Side-chain swaps in an antibody Fv against a ferredoxin-type domain

A protein surface rich in serine, threonine and charged side chains is already well served by water. A binder must pay for displacing that water, with few exposed hydrophobic groups to bury in return. This was the problem posed by a patch of strands and loops on the 2Fe-2S ferredoxin-type domain of phthalate dioxygenase reductase from Burkholderia cepacia.

Target sequence: FTVRLSRSGTSFEIPANRSILEVLRDANVRVPSSCESGTCGSCKTALCSGEADHRDMVLRDDEKGTQIMVCVSRAKSAELVLDL

Starting antibody Fv: VH: QVQLVESGGGVVRPGRSLRLSCAASGFTFSDYSMNWVRQAPGKGLEWVAYILSNGNLKYYRDSVKGRFTISRDDSKNTLYLQMNSLRTEDTAVYYCAREDKIKIRTYLSWYVLGVWGLGTTVTVSS VL: DIVMTQSPLSLSVTPGEPASISCRSSQSLVASTGLNLLDWYLQKPGHSPQLLIYLASYRDSGVPDRFSGSGSGTEYTLKISRVEAEDVGVYYCMQRMDWPLTFGQGTKLEIK

Structure prediction before any mutation:
């Protein structure tokens, strides 16, 4: 799936074997709430568009429409747009 | 052939409203994000508004926030700009522009204003 | 807002001679990827704008190689190695580092 950064106008393809966070980190994209590997409670990122496949244990149900945990979660749609 | 054609421009008094349309053809409209860009007579280009391909993200320049609304109807392959409370400074030619994706390298893409319409003229005068 | 400043605002060139247009931004346009988030557009007389250069230095398809872009950070340059009559029009730089998208004032290129 594709992750588009709404502020910078760039996009990244996220392969099945890598997280969103790993791809963004390798590109030196700063995630404001950078998180500890394995305890990623602070990798919450605003989701501007797209349908997330939520795999976290942190987000409340009322957050899942507008937030995504980029360290673990993936996409149900072909594209996600993040507020980065 | 990829084409964008704007319509709905005209001469109106300050405080009135206009709705611009941009008819798209030759491509799958629902796959593309869209922009409005304007140009006052004898002046430069000024970006006005943006709408994401799925319609769920919009941006506006500050001078039009609360007065202008960008929208799209994918069933009609049409982009819209609803312009309320028009001012003399809104006088311009209005272009719609398609956002095109360019692959830069493996896993990375860039976005440009690759296709522009012909423009429609809006004149706001007393 | 990121302010884009072009110079000169008007340029008159003898055919076959070079032209150079500068664009300066009020803040860096260098993304974390190392890309320069600046594009160049040309508006020929009586026409809609068209893309020339993207990411400071990449020519769009069909753009002659006499056009080149360079620069980084806050300073960018568009060069035409040998100006031709078809190059007349207004040249705009545009940034995509942050919203709102902003253009320079434009540089009008004319033939002497």
């Amino acid at each position: 799936f594709t992750v588009r950064l709404s502020r910078s106008g760039t996009s990244f393809e996220i392969p099945a074997n890598r997280s969103i966070l790993e791809v963004l980190r390798d590109a030196n994209v700063r995630v404001p709430s950078s998180c500890e590997s394995g305890t990623c409670g602070s990798c919450k990122t605003a989701l501007c568009s797209g349908e997330a496949d939520h795999r976290d244990m942190v987000l409340r149900d009322d957050e899942k429409g507008t937030q995504i945990m980029v360290c673990v979660s993936r996409a149900k749609s072909a594209e996600l747009v993040l507020d980065l | 052939q990829v084409q964008l054609v704007e319509s709905g421009g005209g001469v109106v008094r300050p405080g009135r409203s206009l709705r611009l349309s941009c008819a798209a053809s030759g491509f799958t409209f629902s796959d593309y994000s869209m922009n409005w860009v304007r140009q006052a007579p004898g002046k430069g280009l000024e970006w006005v508004a943006y709408i994401l391909s799925n319609g769920n993200l919009k941006y506006y320049r500050d001078s039009v926030k609360g007065r202008f609304t960008i929208s799209r109807d994918d069933s009609k392959n049409t982009l819209y700009l609803q312009m309320n409370s028009l001012r003399t400074e809104d006088t311009a030619v209005y272009y719609c522009a398609r956002e095109d994706k360019i692959k830069i390298r493996t896993y990375l893409s860039w976005y440009v204003l690759g296709v522009w319409g012909l423009g429609t003229t809006v004149t706001v005068s007393s | 807002d990121i302010v884009m400043t072009q110079s000169p605002l008007s340029l008159s060139v003898t055919p076959g001679e070079p032209a150079s247009i500068s664009c300066r931004s009020s803040q860096s346009l260098v993304a974390s990827t190392g890309l320069n988030l600046l594009d160049w557009y040309l508006q020929k007389p009586g026409h809609s704008p068209q893309l020339l250069i993207y990411l400071a230095s990449y020519r769009d398809s069909g753009v002659p190689d006499r056009f080149s872009g360079s620069g980084s950070g806050t300073e960018y340059t568009l060069k035409i190695s040998r100006v031709e009559a078809e190059d007349v029009g207004v040249y705009y730089c545009m940034q995509r580092m942050d919203w709102p998208l902003t253009f320079g004032q434009g540089t009008k290129l004319e033939i002497k």

Binder residues are marked HC for the heavy chain or LC for the light chain, and are numbered sequentially along each chain, without an antibody numbering scheme. All structures and changes in binding described here were predicted by computation, and none was observed in an experiment.

The first variant combined HC S53Y in CDR-H2 with LC L37Y in CDR-L1. The starting design had no reliable placement on the target, so neither old residue had contacts that could be assigned. The variant ranked better and became the working design. HC Y53 hydrogen-bonded to target E79 and lay against it, while LC Y37 rested on target S8 and T10. Tyrosine offers a broad ring and a hydroxyl, which plausibly suited this polar surface, but the gain could not be divided between the swaps.

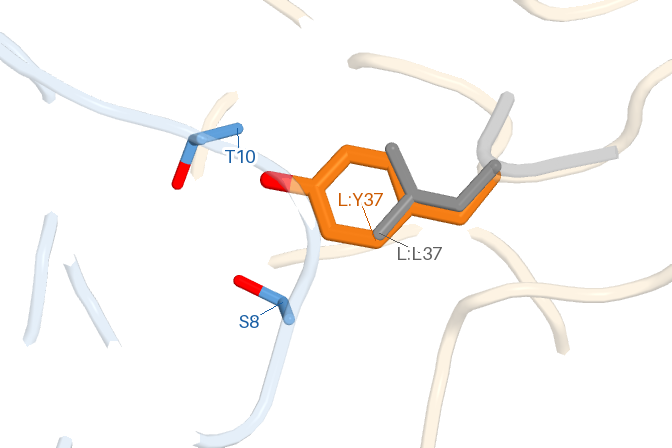
LC L37Y beside target S8 and T10, with the old side chain in gray, the new one in orange and target residues in blue. In every panel, a dashed line is a polar contact in that particular model; the description keeps to bonds found in a majority of the models.

The next variant paired HC Y107R in CDR-H3 with LC M97N in CDR-L3. The tyrosine had shared a backbone hydrogen bond with target E13 and leaned on E13 and P15, while the methionine had only grazed target R7. Predicted binding was reduced, and the pair was dropped. HC R107 still touched E13 but lacked the backbone bond, and LC N97 found no lasting partner. Contacts also shifted elsewhere, with HC Y111 losing its hydrogen bond to target S11. Either swap could have been responsible.

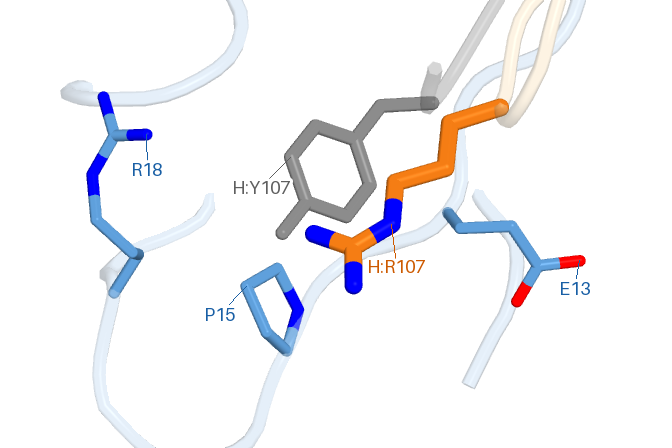
HC Y107R with target E13, P15 and R18.

HC Y107R was then made alone, replacing the same tyrosine over target E13 and P15. It ranked about level with the working design and was not kept. The arginine preserved the backbone bond and the packing, and added a salt bridge to E13. Exposed ion pairs often return little more than the cost of stripping away their water, which may explain the tie. The preceding loss therefore pointed to LC M97N or to the combination.

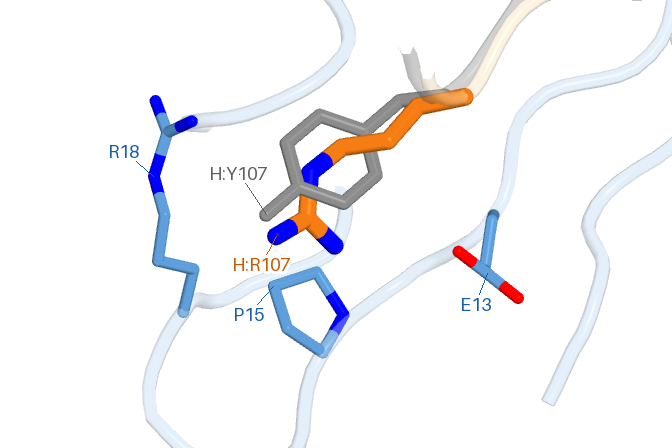
The single swap HC Y107R near target E13, P15 and R18.

In CDR-L1, LC S32G removed a serine that had touched target N28 and hydrogen-bonded to its backbone. This variant came out slightly ahead in the prediction and was carried forward. The glycine bonded to N28 through its own backbone, and neighboring LC T33 gained a main-chain hydrogen bond with target A27. Glycine's small size and conformational freedom may have let the loop settle against the end of the target helix.

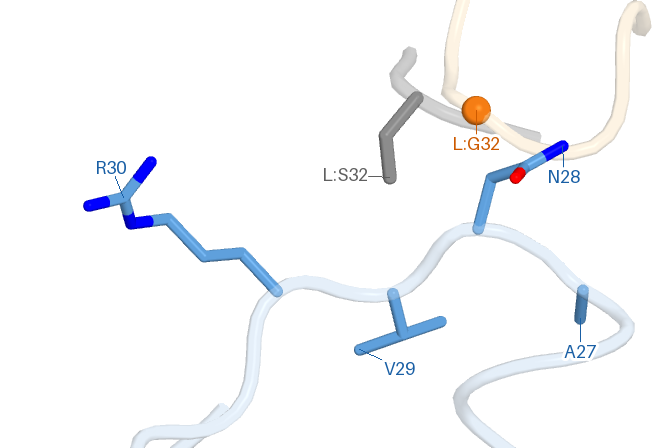
LC S32G alongside target A27, N28, V29 and R30.

HC N56L exchanged an amide for a hydrocarbon side chain in CDR-H2, where the asparagine had brushed target C48 and S49. Predicted binding was essentially unchanged, and the asparagine stayed. Leucine made the same glancing contacts, and HC Y59 lost a hydrogen bond to target S6. The position was probably too peripheral to bury the added hydrophobic surface.

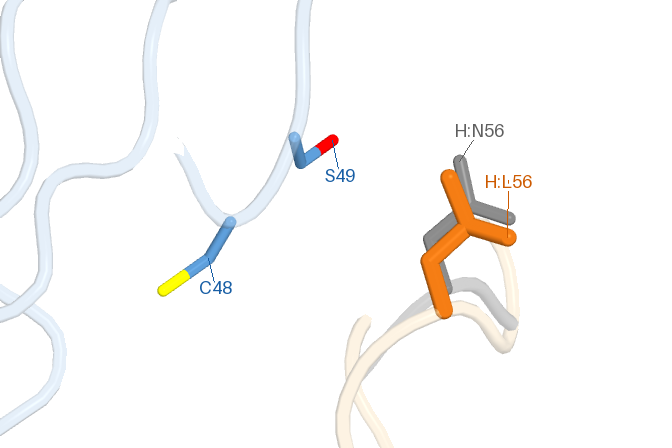
HC N56L with target C48 and S49.

HC S109N altered a CDR-H3 residue whose backbone had paired with that of target S11. The swap was predicted to be harmless but no real help, and was left out. Asparagine kept the pairing and added hydrogen bonds to target S11 and E13, while HC K101 gained a salt bridge to E13. Meanwhile LC T33 lost its bond to target A27, and LC R96 left target G9. The gains and losses may have cancelled.

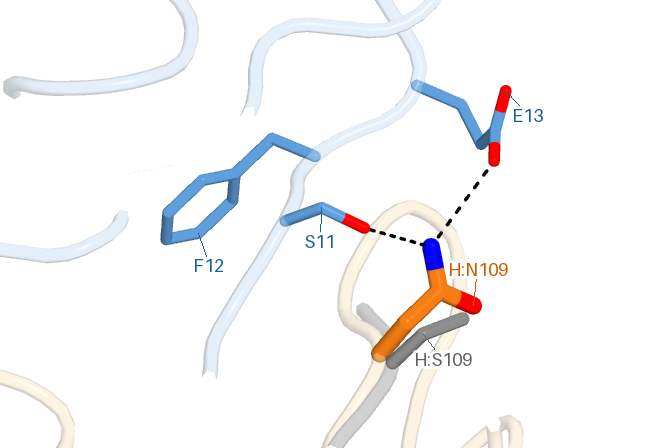
HC S109N beside target S11, F12 and E13.

At the adjacent position, HC W110Q replaced a tryptophan that had covered target G9 and T10. The variant ranked worse, so tryptophan was retained. Glutamine hydrogen-bonded to T10, and LC Y37 gained bonds to target S8 and T10. However, main-chain bonds disappeared between HC Y107 and target E13, HC Y111 and target G9, and LC T33 and target A27. Glycine leaves the target backbone open to a flat ring, and the indole lying there probably helped hold CDR-H3 in place.

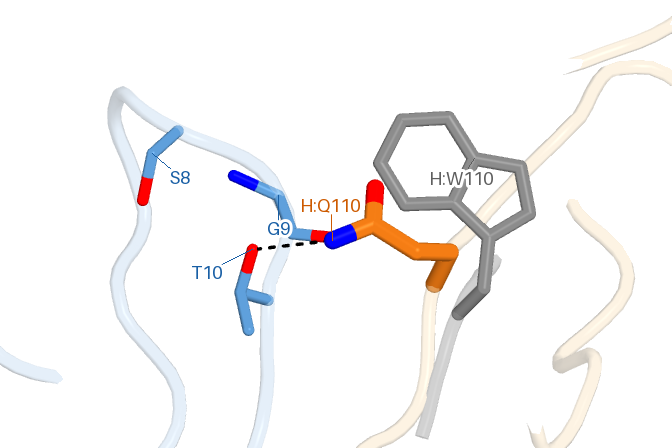
HC W110Q with target S8, G9 and T10.

HC E99D and HC S109Y were made together in CDR-H3. The glutamate had formed a salt bridge with target R4, and the serine had paired with the backbone of target S11. This variant came out far behind in the prediction and was discarded. It could no longer be placed reliably on the target, leaving no new contacts to examine. Aspartate might have been too short to reach R4, or tyrosine too bulky beside the strand, but the two effects were not separated.

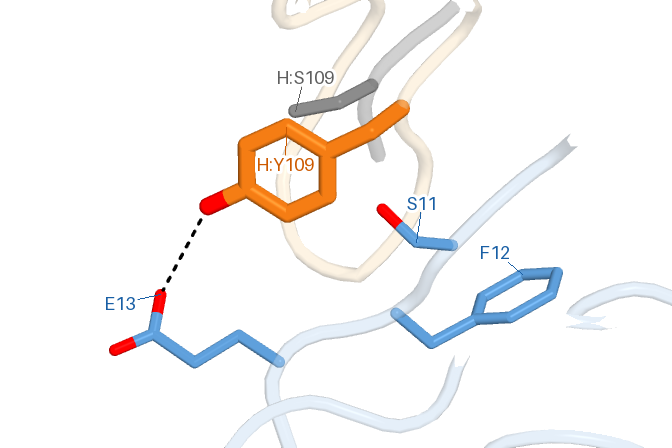
HC S109Y with target S11, F12 and E13.

HC T106P put proline into CDR-H3 in place of a threonine that had scarcely reached target E13. The ranking was about the same, and the working design stood. Proline made equally faint contact, and the loop apparently accommodated its constrained backbone.

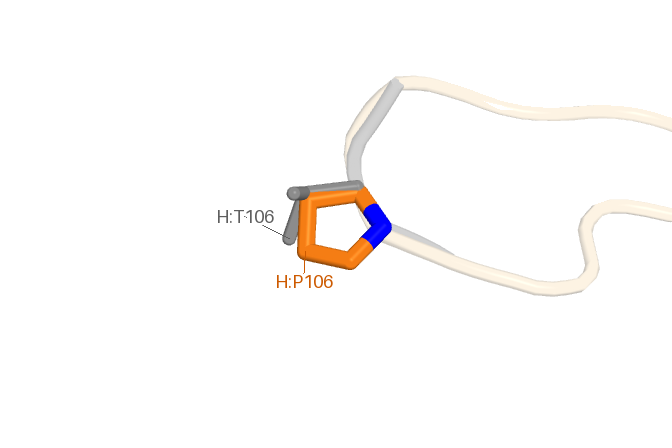
HC T106P, with no target residue near enough to be drawn.

HC T106N replaced that same threonine, at the fringe of target E13, with an amide. Predicted binding was about unchanged, and threonine remained. Asparagine also only skimmed E13, while light-chain contacts with target A27 and S8 lapsed. The similar standing of three unlike residues suggested that this side chain contributed little.

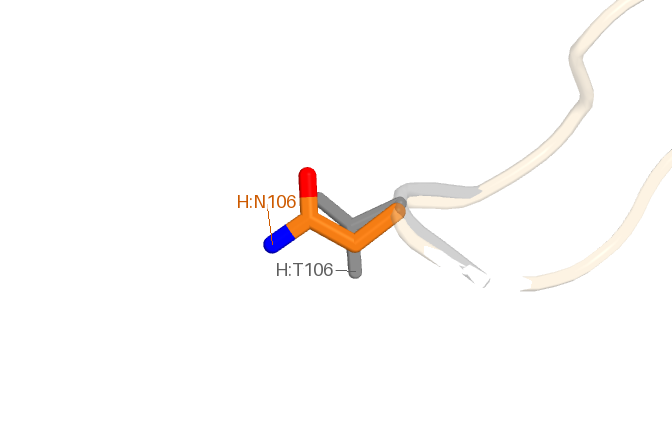
HC T106N, with no target residue within drawing range.

In CDR-H2, HC Y50W replaced a tyrosine that had hydrogen-bonded to target R4. The swap was predicted to be helpful and entered the working design. Tryptophan gave up that bond and made only marginal contact with R4, so the contacts did not explain the gain. The larger ring may have supported the neighboring loops, although this was conjecture.

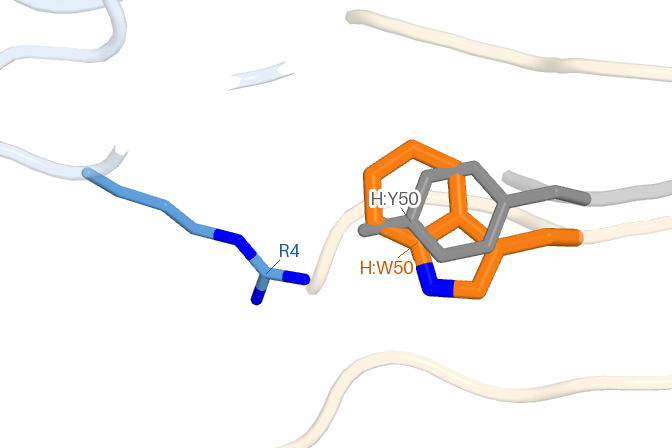
HC Y50W beside target R4.

The following variant joined the reversal HC W50Y to HC Y107R. The tryptophan had lightly touched target R4, and HC Y107 had lain on target E13 and P15, sharing a backbone bond with E13. The pair ranked worse and was set aside. HC Y50 regained its bond to R4, while HC R107 kept the old contacts but approached the like charge of target R18. HC L57 also lost contact with target C48. Removal of the tryptophan was a likely cause, though this variant could not exclude charge repulsion.

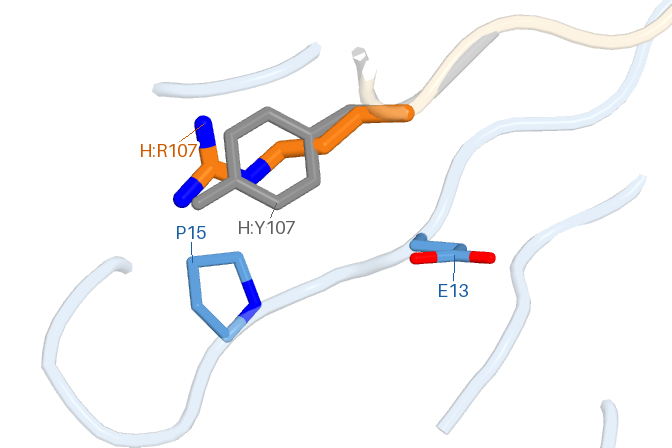
HC Y107R with target E13 and P15.

HC Y107R was next made with HC W50 left in place, again replacing the ring on target E13 and P15. It came out about even in the prediction, and tyrosine was kept. Arginine maintained the backbone bond and packing, still close to target R18. That proximity thus seemed tolerable, which pointed to HC W50Y as the main cost in the preceding pair.

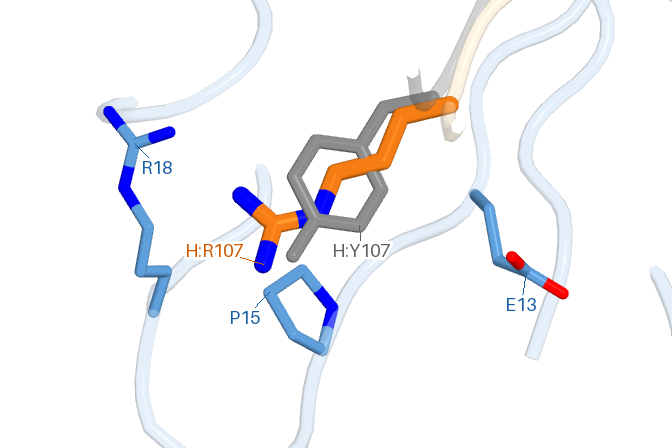
HC Y107R alongside target E13, P15 and R18.

HC N54D introduced a negative charge in CDR-H2, where asparagine had hydrogen-bonded to target S49. Predicted binding was improved, and the swap was adopted. Aspartate kept the same partner, while LC Y37 lost its packing against target S8. A carboxylate generally accepts hydrogen bonds more strongly than an amide of the same shape, which offered a possible reason, but no added contact accounted for the gain.

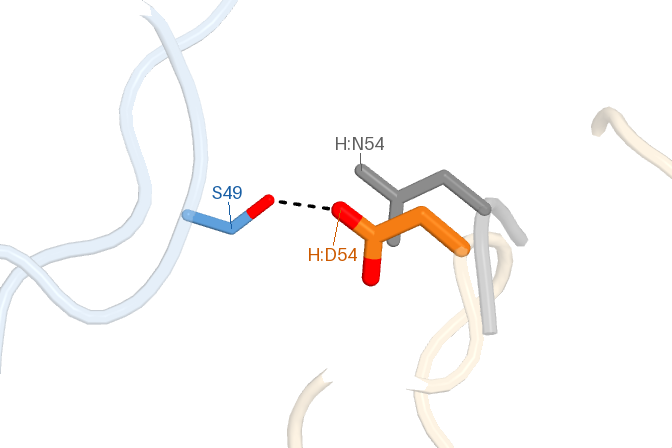
HC N54D beside target S49.

LC G32Q placed a long polar side chain where glycine had bonded through its backbone to target N28. The variant was probably inferior by the score, and glycine stayed. Glutamine lay against target V29 and R30 and hydrogen-bonded to the R30 backbone, but the N28 bond was gone and HC Y107 no longer packed against target E13. Together with the serine result, this suggested that a side chain here could hinder the seating of the loop even while making contacts.

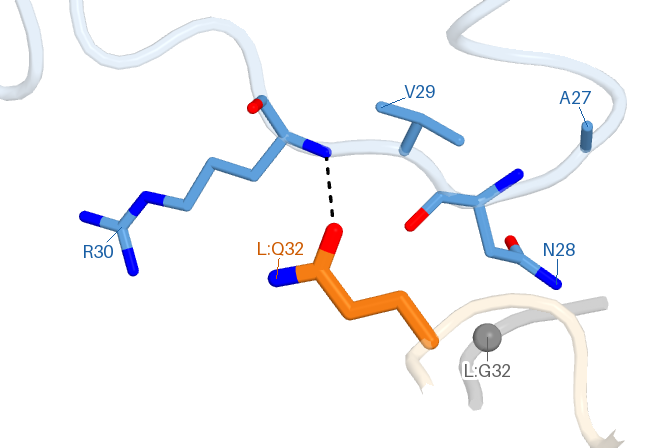
LC G32Q with target A27, N28, V29 and R30.

The best design overall carried HC Y50W, HC S53Y, HC N54D, LC S32G and LC L37Y. It ranked far better than the start, and its interface was predicted with moderate confidence.

Final sequence: VH: QVQLVESGGGVVRPGRSLRLSCAASGFTFSDYSMNWVRQAPGKGLEWVAWILYDGNLKYYRDSVKGRFTISRDDSKNTLYLQMNSLRTEDTAVYYCAREDKIKIRTYLSWYVLGVWGLGTTVTVSS VL: DIVMTQSPLSLSVTPGEPASISCRSSQSLVAGTGLNYLDWYLQKPGHSPQLLIYLASYRDSGVPDRFSGSGSGTEYTLKISRVEAEDVGVYYCMQRMDWPLTFGQGTKLEIK

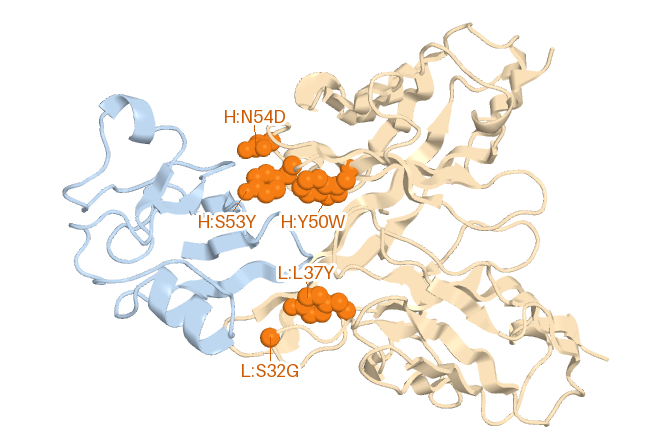
The whole final complex, with the target in pale blue, the binder in pale orange and side chains that differ from the start as orange spheres.

The predictions favored a binder that laid CDR-H3 along the target's main chain, with HC Y107, HC S109 and HC Y111 pairing with the backbone of target E13, S11 and G9. Large side chains accompanied this pairing: HC L108 on target T10 and F12, HC W110 on G9 and T10, and HC Y111 across R4 and G9 to S11. HC E99 supplied a negative partner for target R4, although LC R96 also remained near that arginine.

Around this core, the preferred CDR-H2 had tryptophan at HC 50, aspartate at HC 54 facing target S49, and leucines at HC 52 and HC 57 against target V81 and C48. Tyrosines at HC 53 and LC 37 were favored as a pair, meeting target E79 and T10. Glycine was mildly preferred at LC 32 beside target N28, and LC W99 engaged target S6 and R7.

The predictions argued against trading HC W110 for glutamine, combining HC E99D with HC S109Y, combining LC M97N with HC Y107R, and probably against a long side chain at LC 32. They were largely indifferent to the single swaps tried at HC 56, HC 106, HC 107 and HC 109. On this polar surface they favored preserving backbone pairing and aromatic cover over simply adding side-chain hydrogen bonds or salt bridges.